# Refining a minibinder against a Sphingomonas DUF3617 protein

The target is a DUF3617 family protein from Sphingomonas, possibly a single domain of it.

Target sequence: MIAAAAAALLSGCSDDAPVKQEETTASKLTAGQYQASWKVNQVRSVDKTTPATKLKQDAAGTSTACIAADGTIDPALFAEDGDSCKTDNAYVRNGRMSMDLTCRRKGQGGEVRQSVSGTFTADSLDTEVSTTTYLSGSGDYAMSRAITAKRVGECAPAAPAEKKA

Starting binder: QFFLFNLLMEKIVDELYFSVNDIKNDVQRRAKTRRNPRESQYIQHFLRQILQFLKRLMDELDKQQ

Predicted complex (target, then binder):
């Protein structure tokens, strides 16, 4: 029995050791530019017409948006491309987060709602986004996306945020 | 004494927030497979008002320190 041998045999039997990065339980996200990777898990019509989105199951892509110094997450991180979104609710505490967005699509009556739920660390997000639509015409759909994001630097590559107008 | 009560209250409000949020998301998800989506939309709106209240309460708890 050797104490050094016991230390060398830390074969990861600790249940906490394989616990993800969210173990850090960051209380807020670091400000900066985040790059999101998203994948559409499901898209379905809810009115038996062609969904009013170009996204299909298994579509994937990226987006970029900023998180402000006060921890405010730009809703563009989760928006469908081309939508203008407002955050109705945001709750970002203790490594867990949720956001509700109301989005408008140019040329489309009605609204697209995004429900974001997930976890975060100081520099990353791991979320599921559920999309529900209330369109004035046909094309209502429901969609689920997995969206992960990672801090990649400062917003607008060293562009000073001092310009506030 | 007051710090302990504040910490406990923050924990309770945090847990309640995510519990209500989970219910809201479940209602939203089920509404698109049910016959009455507009009733679901009304319920979702009500639950969102509760979420906004809980967040405001949490913000006030944070300010008391």
């Amino acid at each position: 029995m050797i104490a050094a041998a016991a230390a060398a045999l830390l074969s990861g039997c600790s249940d906490d050791a394989p616990v993800k990065q969210e173990e850090t339980t960051a209380s807020k996200l670091t400000a900066g530019q985040y790059q999101a990777s998203w994948k559409v898990n499901q898209v379905r019509s809810v009115d038996k017409t062609t969904p009013a989105t170009k996204l299909k199951q298994d579509a994937a892509g990226t987006s970029t948006a900023c998180i402000a110094a006060d921890g405010t997450i730009d809703p563009a991180l989760f928006a469908e491309d081309g939508d203008s979104c407002k955050t109705d609710n945001a709750y970002v505490r203790n490594g867990r987060m949720s956001m509700d967005l109301t989005c408008r699509r140019k040329g489309q009556g009605g609204e697209v709602r995004q429900s974001v739920s997930g976890t975060f660390t100081a520099d990353s997000l791991d979320t599921e986004v559920s999309t529900t639509t209330y369109l004035s015409g046909s094309g209502d759909y429901a969609m689920s996306r997995a969206i992960t994001a990672k801090r990649v630097g400062e917003c607008a590559p060293a562009a000073p945020a001092e310009k506030k107008a | 004494q007051f710090f302990l009560f504040n910490l406990l209250m923050e924990k309770i409000v945090d847990e309640l927030y995510f519990s209500v949020n989970d219910i809201k998301n479940d209602v939203q998800r089920r509404a698109k497979t049910r016959r009455n989506p507009r009733e679901s939309q009304y319920i979702q709106h009500f639950l969102r008002q509760i979420l906004q209240f809980l967040k405001r309460l949490m913000d006030e708890l944070d300010k008391q320190q």

The 65-residue binder lays two helices across the target's strands. At one end, binder Y17, F18 and M58 gather around target Y91, while E10 and D62 form salt bridges with target R93. In the middle, binder K24 and R48 pair with target D100. Farther along, binder Q28, K32 and Q41 meet target T132, T133 and Y134.

All structures and binding effects here are computed, so experiments could tell a different story. Each trial mutates the template, meaning the best design so far, and is compared with it. Mutations always refer to binder residues.

## Trial 1: F18N/M58R

F18, on helix 1, rests against target Y91, R96 and M97, and M58, on helix 2, against Y91 and R93. Computed binding holds about level, so the template stays. N18 keeps only R96, and R58 preserves methionine's contacts but brings positive charge beside R93. Binder D59 replaces E10 as a partner for R93, which may offset the losses.

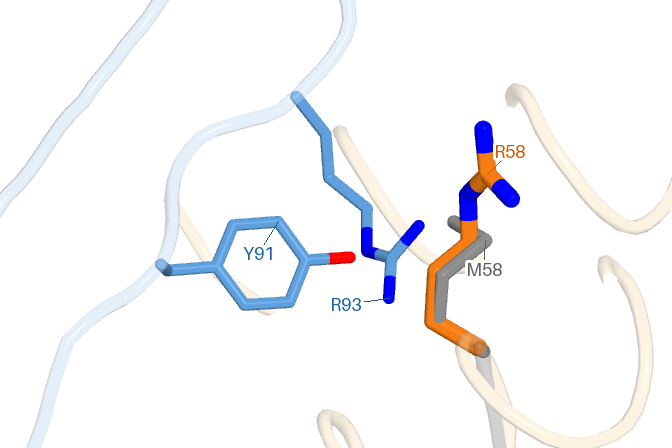
M58R beside target Y91 and R93, with the old side chain in gray, the new one in orange and target residues in blue. Here and below, any dashes link polar atoms that lie close in one sampled model; the description keeps to bonds found in a majority of the models.

## Trial 2: E10N/Y17L

On helix 1, E10 pairs with target R93 and Y17 lies against Y91. Computed binding goes down sharply. The variant has no reliable pose, so new contacts cannot be read. Removing a charge pair and an aromatic contact together may leave this end poorly anchored.

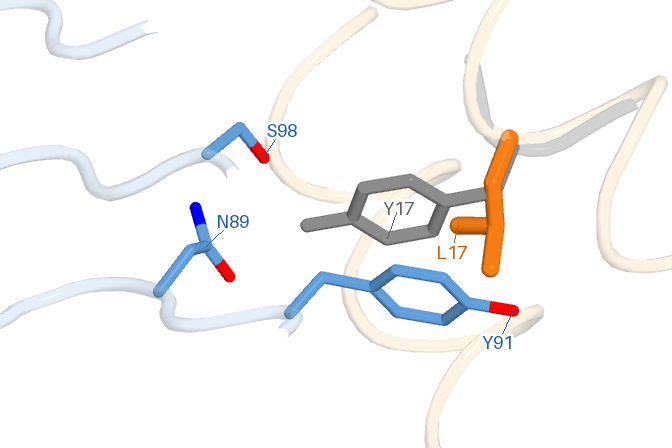
Y17L, overlaid on the template's pose, near target N89, Y91 and S98.

## Trial 3: R29K/K32G

R29, on helix 1, has no lasting target contact. Loop residue K32 touches target V46 and T132 and hydrogen-bonds to the T133 backbone. There is little change in computed binding, and the template stands. K29 grazes R44, while G32 only brushes V46 and A142, suggesting that the loop lysine's contacts are dispensable.

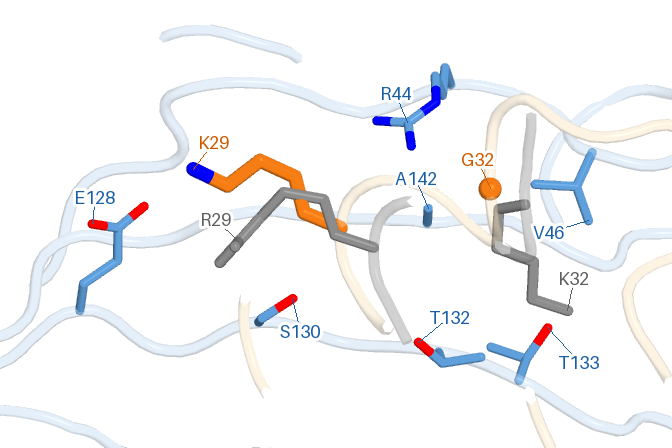
R29K/K32G near target R44, V46, T132, T133 and A142.

## Trial 4: D14N/D62K

D14, on helix 1, touches and hydrogen-bonds to target Y91, and D62, late in helix 2, pairs with R93. Computed binding goes down. N14 retains the hydrogen bond, but K62 sets a positive charge near R93, and binder E10 loses its salt bridge there too. Making the arginine's surroundings more positive is a likely cost.

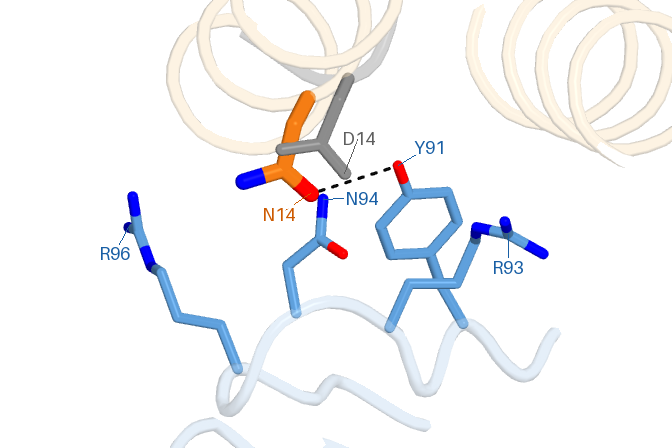
D14N among target Y91, R93, N94 and R96.

## Trial 5: D14F/Y17R

Both D14 and Y17 contact target Y91 from helix 1. This pair sends computed binding far down, leaving no dependable pose. Phenylalanine cannot supply aspartate's hydrogen bond, and arginine replaces a ring with a flexible, charged chain. Either could unsettle the fit around Y91.

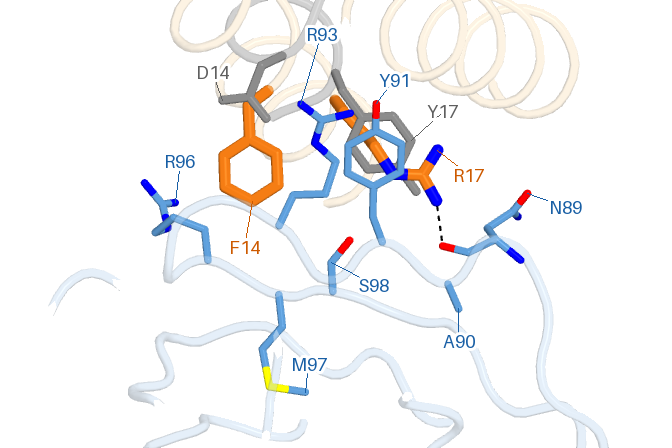
D14F/Y17R near target N89, Y91, R93 and R96.

## Trial 6: R29Y/K55P

R29 has no steady partner, while K55, on helix 2, lies against target A90 and Y91. Computed binding drops. Y29 hydrogen-bonds to target Q42 and R44, whereas P55 touches only Y91. Proline lacks the backbone hydrogen a helix needs and may distort helix 2, though the tyrosine could also be responsible.

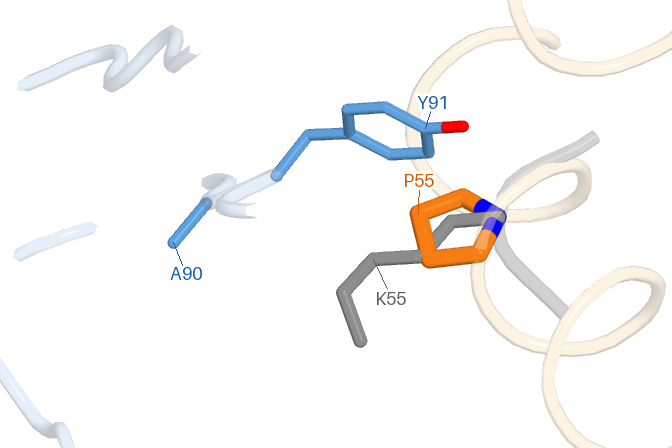
K55P beside target A90 and Y91.

## Trial 7: F18L/M58Y

F18 and M58 approach target Y91 from different helices, with M58 also touching R93. The result is a steep fall in computed binding, and the pose becomes uncertain. A smaller side chain at 18 and a bulky, rigid one at 58 may fit poorly around Y91.

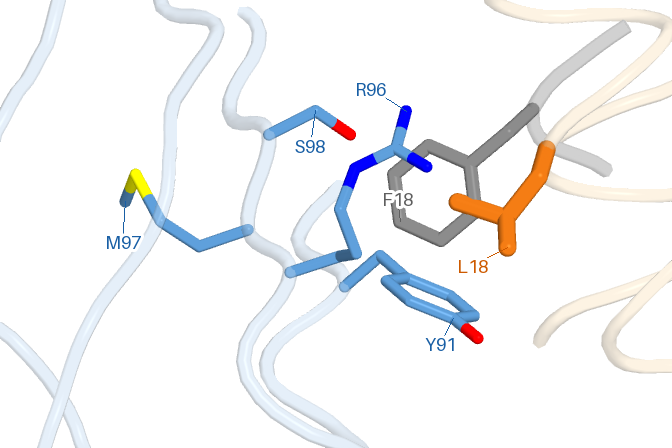
F18L near target Y91, R96, M97 and S98.

## Trial 8: Y17F/F18L

These neighbors both touch target Y91, and F18 also reaches R96 and M97. Computed binding goes down, although the binder still docks. F17 contacts N89 and Y91, L18 loses M97, and binder E10 and M58 let go of R93. Even conservative changes seem to loosen this cluster. F18L still docks here, which hints that M58Y contributed to trial 7's drop.

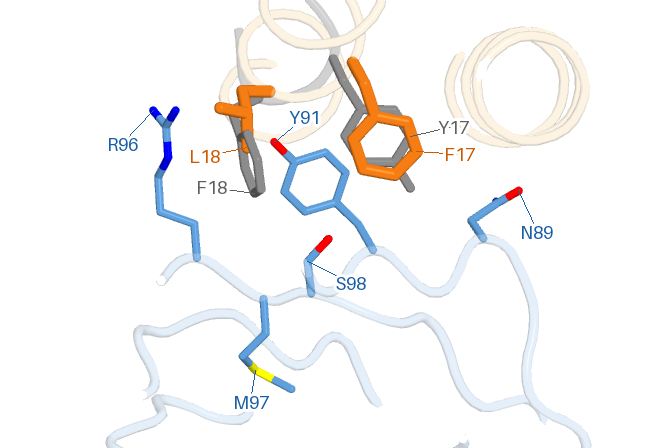
Y17F/F18L facing target N89, Y91, R96 and M97.

## Trial 9: F18E/Q41L

F18 covers target Y91, R96 and M97, and Q41, on helix 2, leans on Y134. The mutations lower computed binding. L41 keeps its contact, while E18 forms a salt bridge with R96 but leaves Y91 and M97. An exposed charge pair may be a poor substitute for the ring's broad contact.

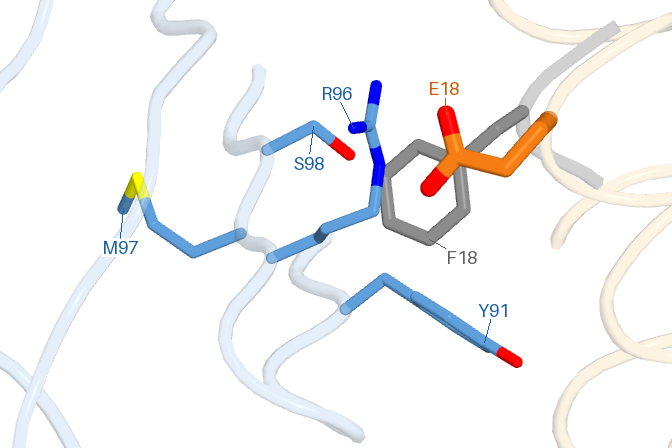
F18E near target Y91, R96, M97 and S98.

## Trial 10: Q28A/M58Q

Q28, on helix 1, touches and hydrogen-bonds to target T132, while M58 lies across Y91 and R93. Computed binding goes up, and this variant becomes the template. Q58 keeps methionine's contacts and adds a hydrogen bond to Y91, while A28 only skims T132. The new bond could help, as could alanine's small size and preference for helices.

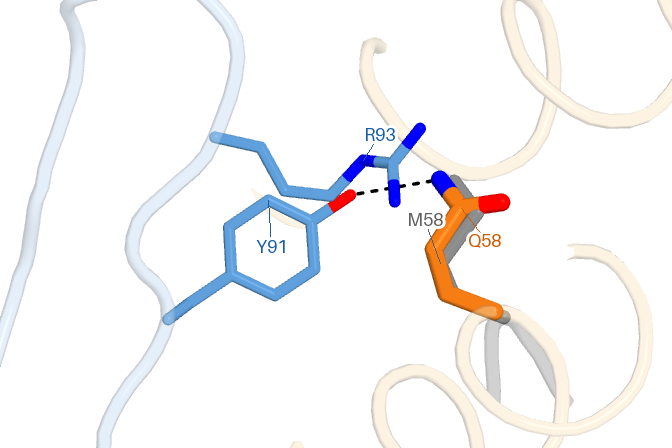
M58Q beside target Y91 and R93.

## Trial 11: Y17I/F18Y

Y17 and F18 present adjacent rings to target Y91. Computed binding plunges, and no convincing pose emerges. Branched isoleucine cannot reproduce a flat ring, and the added hydroxyl at 18 may lack room. Leucine, arginine and isoleucine at 17 have each accompanied loss of the pose, suggesting that an aromatic ring matters there.

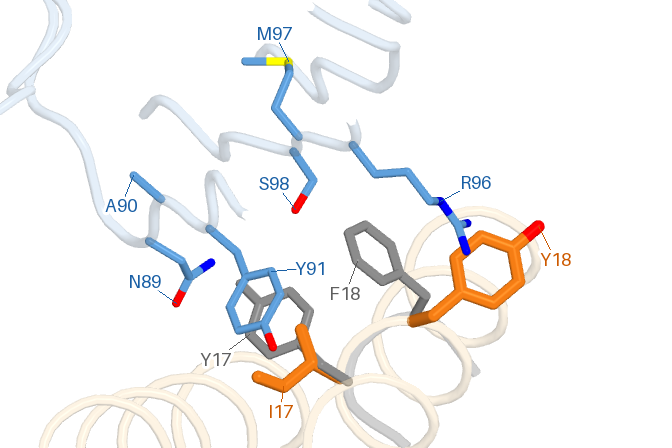
Y17I/F18Y, overlaid on the template's pose, near target N89, Y91, R96 and M97.

## Trial 12: N21A/R48D

N21, on helix 1, grazes target S98 and S117. R48, on helix 2, touches D100 but sits near the similarly charged R113. Computed binding rises, and both mutations enter the template.

D48 hydrogen-bonds to target N89, though it now lies near the negative D100, and A21 brushes S98. Binder D14 gains a salt bridge with R93 and a hydrogen bond to N94, and F18 extends to S98. Less bulk in the middle may let the helices settle closer, and relief from R113's repulsion may help too.

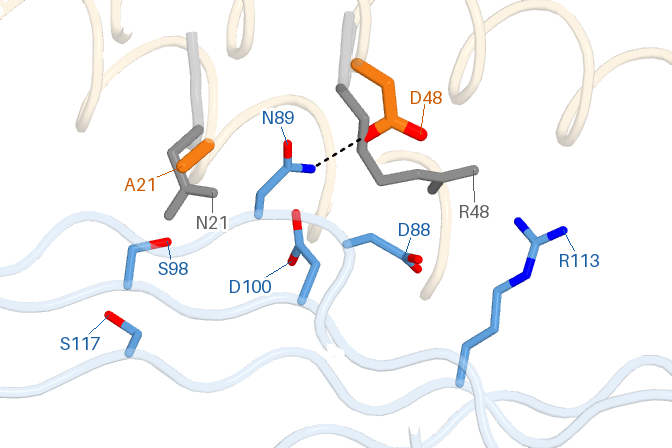
N21A/R48D among target N89, S98, D100, R113 and S117.

## Trial 13: E15D/R34Y

E15, on helix 1, forms a salt bridge with target R96, and R34, early in helix 2, forms one with D140. Computed binding barely moves, and neither mutation is kept. The shorter D15 still reaches R96, while Y34 finds no lasting partner. The bridge from position 34 appears to add little.

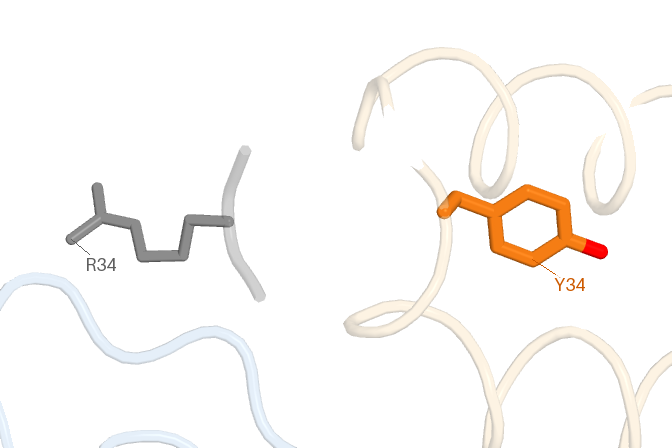
R34Y, with no target residue close enough to be drawn.

## Trial 14: K24L/R29Y

On helix 1, K24 pairs with target D100, while R29 lightly touches R44, S130 and T132. Down goes computed binding. L24 only grazes D100 and R113, Y29 rests on A142, and binder Q44 loses its hydrogen bond to R113. Removing the lysine may hurt especially with binder D48 near D100, but R29Y also featured in an earlier decline.

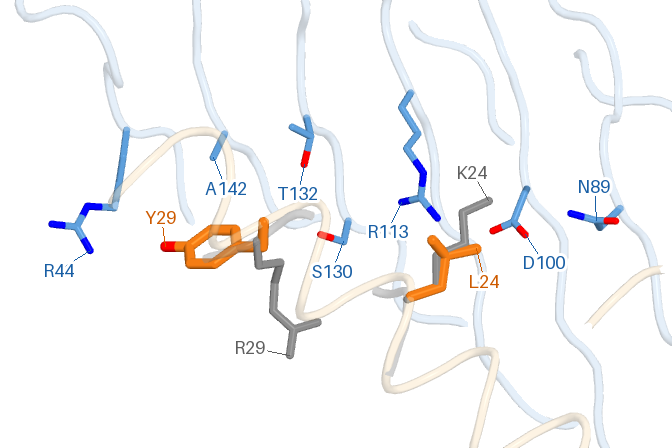
K24L/R29Y near target R44, D100, R113 and A142.

## Trial 15: R34S/Q58M

R34 pairs with target D140, and Q58 touches Y91 and R93, hydrogen-bonding to the tyrosine. Computed binding is essentially unchanged, so the template remains. The pose shifts, S34 has no steady contact, and M58 packs without the hydrogen bond. That bond seems optional, which cautions against crediting M58Q alone for trial 10.

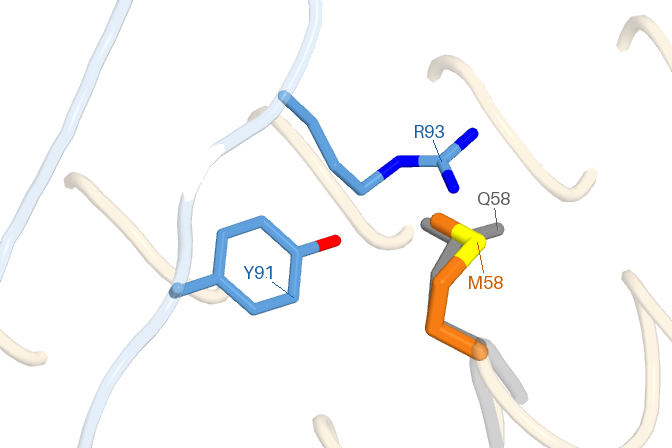
Q58M beside target Y91 and R93.

## Trial 16: A21N/N25L

A21 brushes target S98. One helical turn away, N25 touches S115 and hydrogen-bonds to S130. This time computed binding declines. N21 and L25 make only glancing contacts, and binder F18 loses S98. Leucine cannot hydrogen-bond to the serines, and asparagine at 21 may hold the helix farther out, consistent with trial 12.

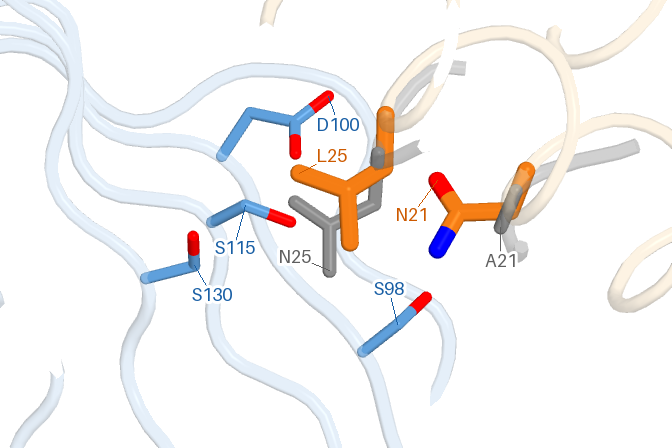
A21N/N25L facing target S98, D100, S115 and S130.

## Trial 17: E10Q/P37K

E10 forms a salt bridge with target R93, while P37, on helix 2, has no stable target contact. Computed binding goes up, making this the new template.

Q10 holds R93 through a hydrogen bond. K37 hydrogen-bonds to the T133 backbone and lies against Y134 and D140, as binder R34 gives up its D140 bridge. Binder Y17 also gains a hydrogen bond to the N89 backbone. Lysine's reach and the removal of a helical proline are plausible benefits, though E10Q may contribute.

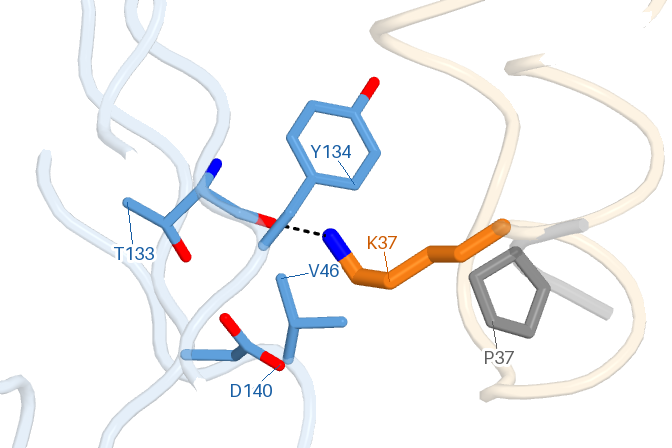
P37K near target V46, T133, Y134 and D140.

## Trial 18: F18N/D62L

F18 now spans target Y91, R96, M97 and S98, and D62 pairs with R93. Computed binding goes down by a wide margin. N18 retains only R96, L62 scarcely reaches R93, and binder Q58 slips off Y91. F18N was tolerated in trial 1 with D62 and E10 present, so the drop may reflect losing the ring and acidic support for R93 together.

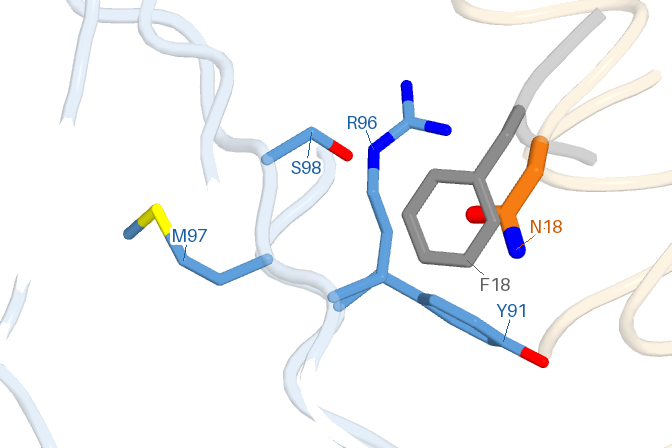
F18N near target Y91, R96, M97 and S98.

## The resulting design

The best design comes from trial 17 and carries E10Q/N21A/Q28A/P37K/R48D/M58Q. Its computed binding is far above the starting design's, and its interface is predicted with confidence.

Final binder: QFFLFNLLMQKIVDELYFSVADIKNDVARRAKTRRNKRESQYIQHFLDQILQFLKRLQDELDKQQ

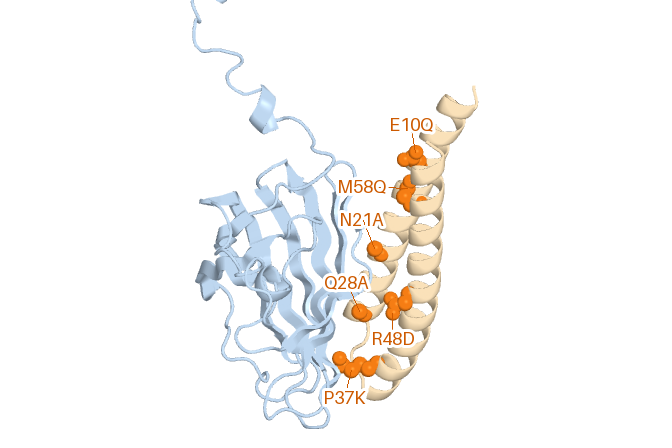
The final complex, with the target in pale blue, the binder in pale orange and side chains that differ from the start as orange spheres.

## What the predictions favor for this target

Target Y91 and R93 appear to anchor the interface. The predictions favor aromatic binder residues Y17 and F18 around Y91, with a flexible glutamine or methionine at 58. They favor acidic D14 and D62 beside R93, while position 10 can be a neutral hydrogen-bonding glutamine.

Across the middle, the preferred binder has small alanines at 21 and 28, N25 facing the target's serines, K24 paired with target D100, and D48 hydrogen-bonded to target N89. At the far end, a long lysine at 37 reaches target T133, Y134 and D140. Binder positions 32 and 34 appear more forgiving.

The predictions argue against replacing the rings at 17 and 18, removing the acid at 62, or putting leucine at the polar positions 24 and 25. Tyrosine at 29 or 58 and proline at 55 are also suspect. Because every mutation was tested with a partner, these preferences are inferences from pairs.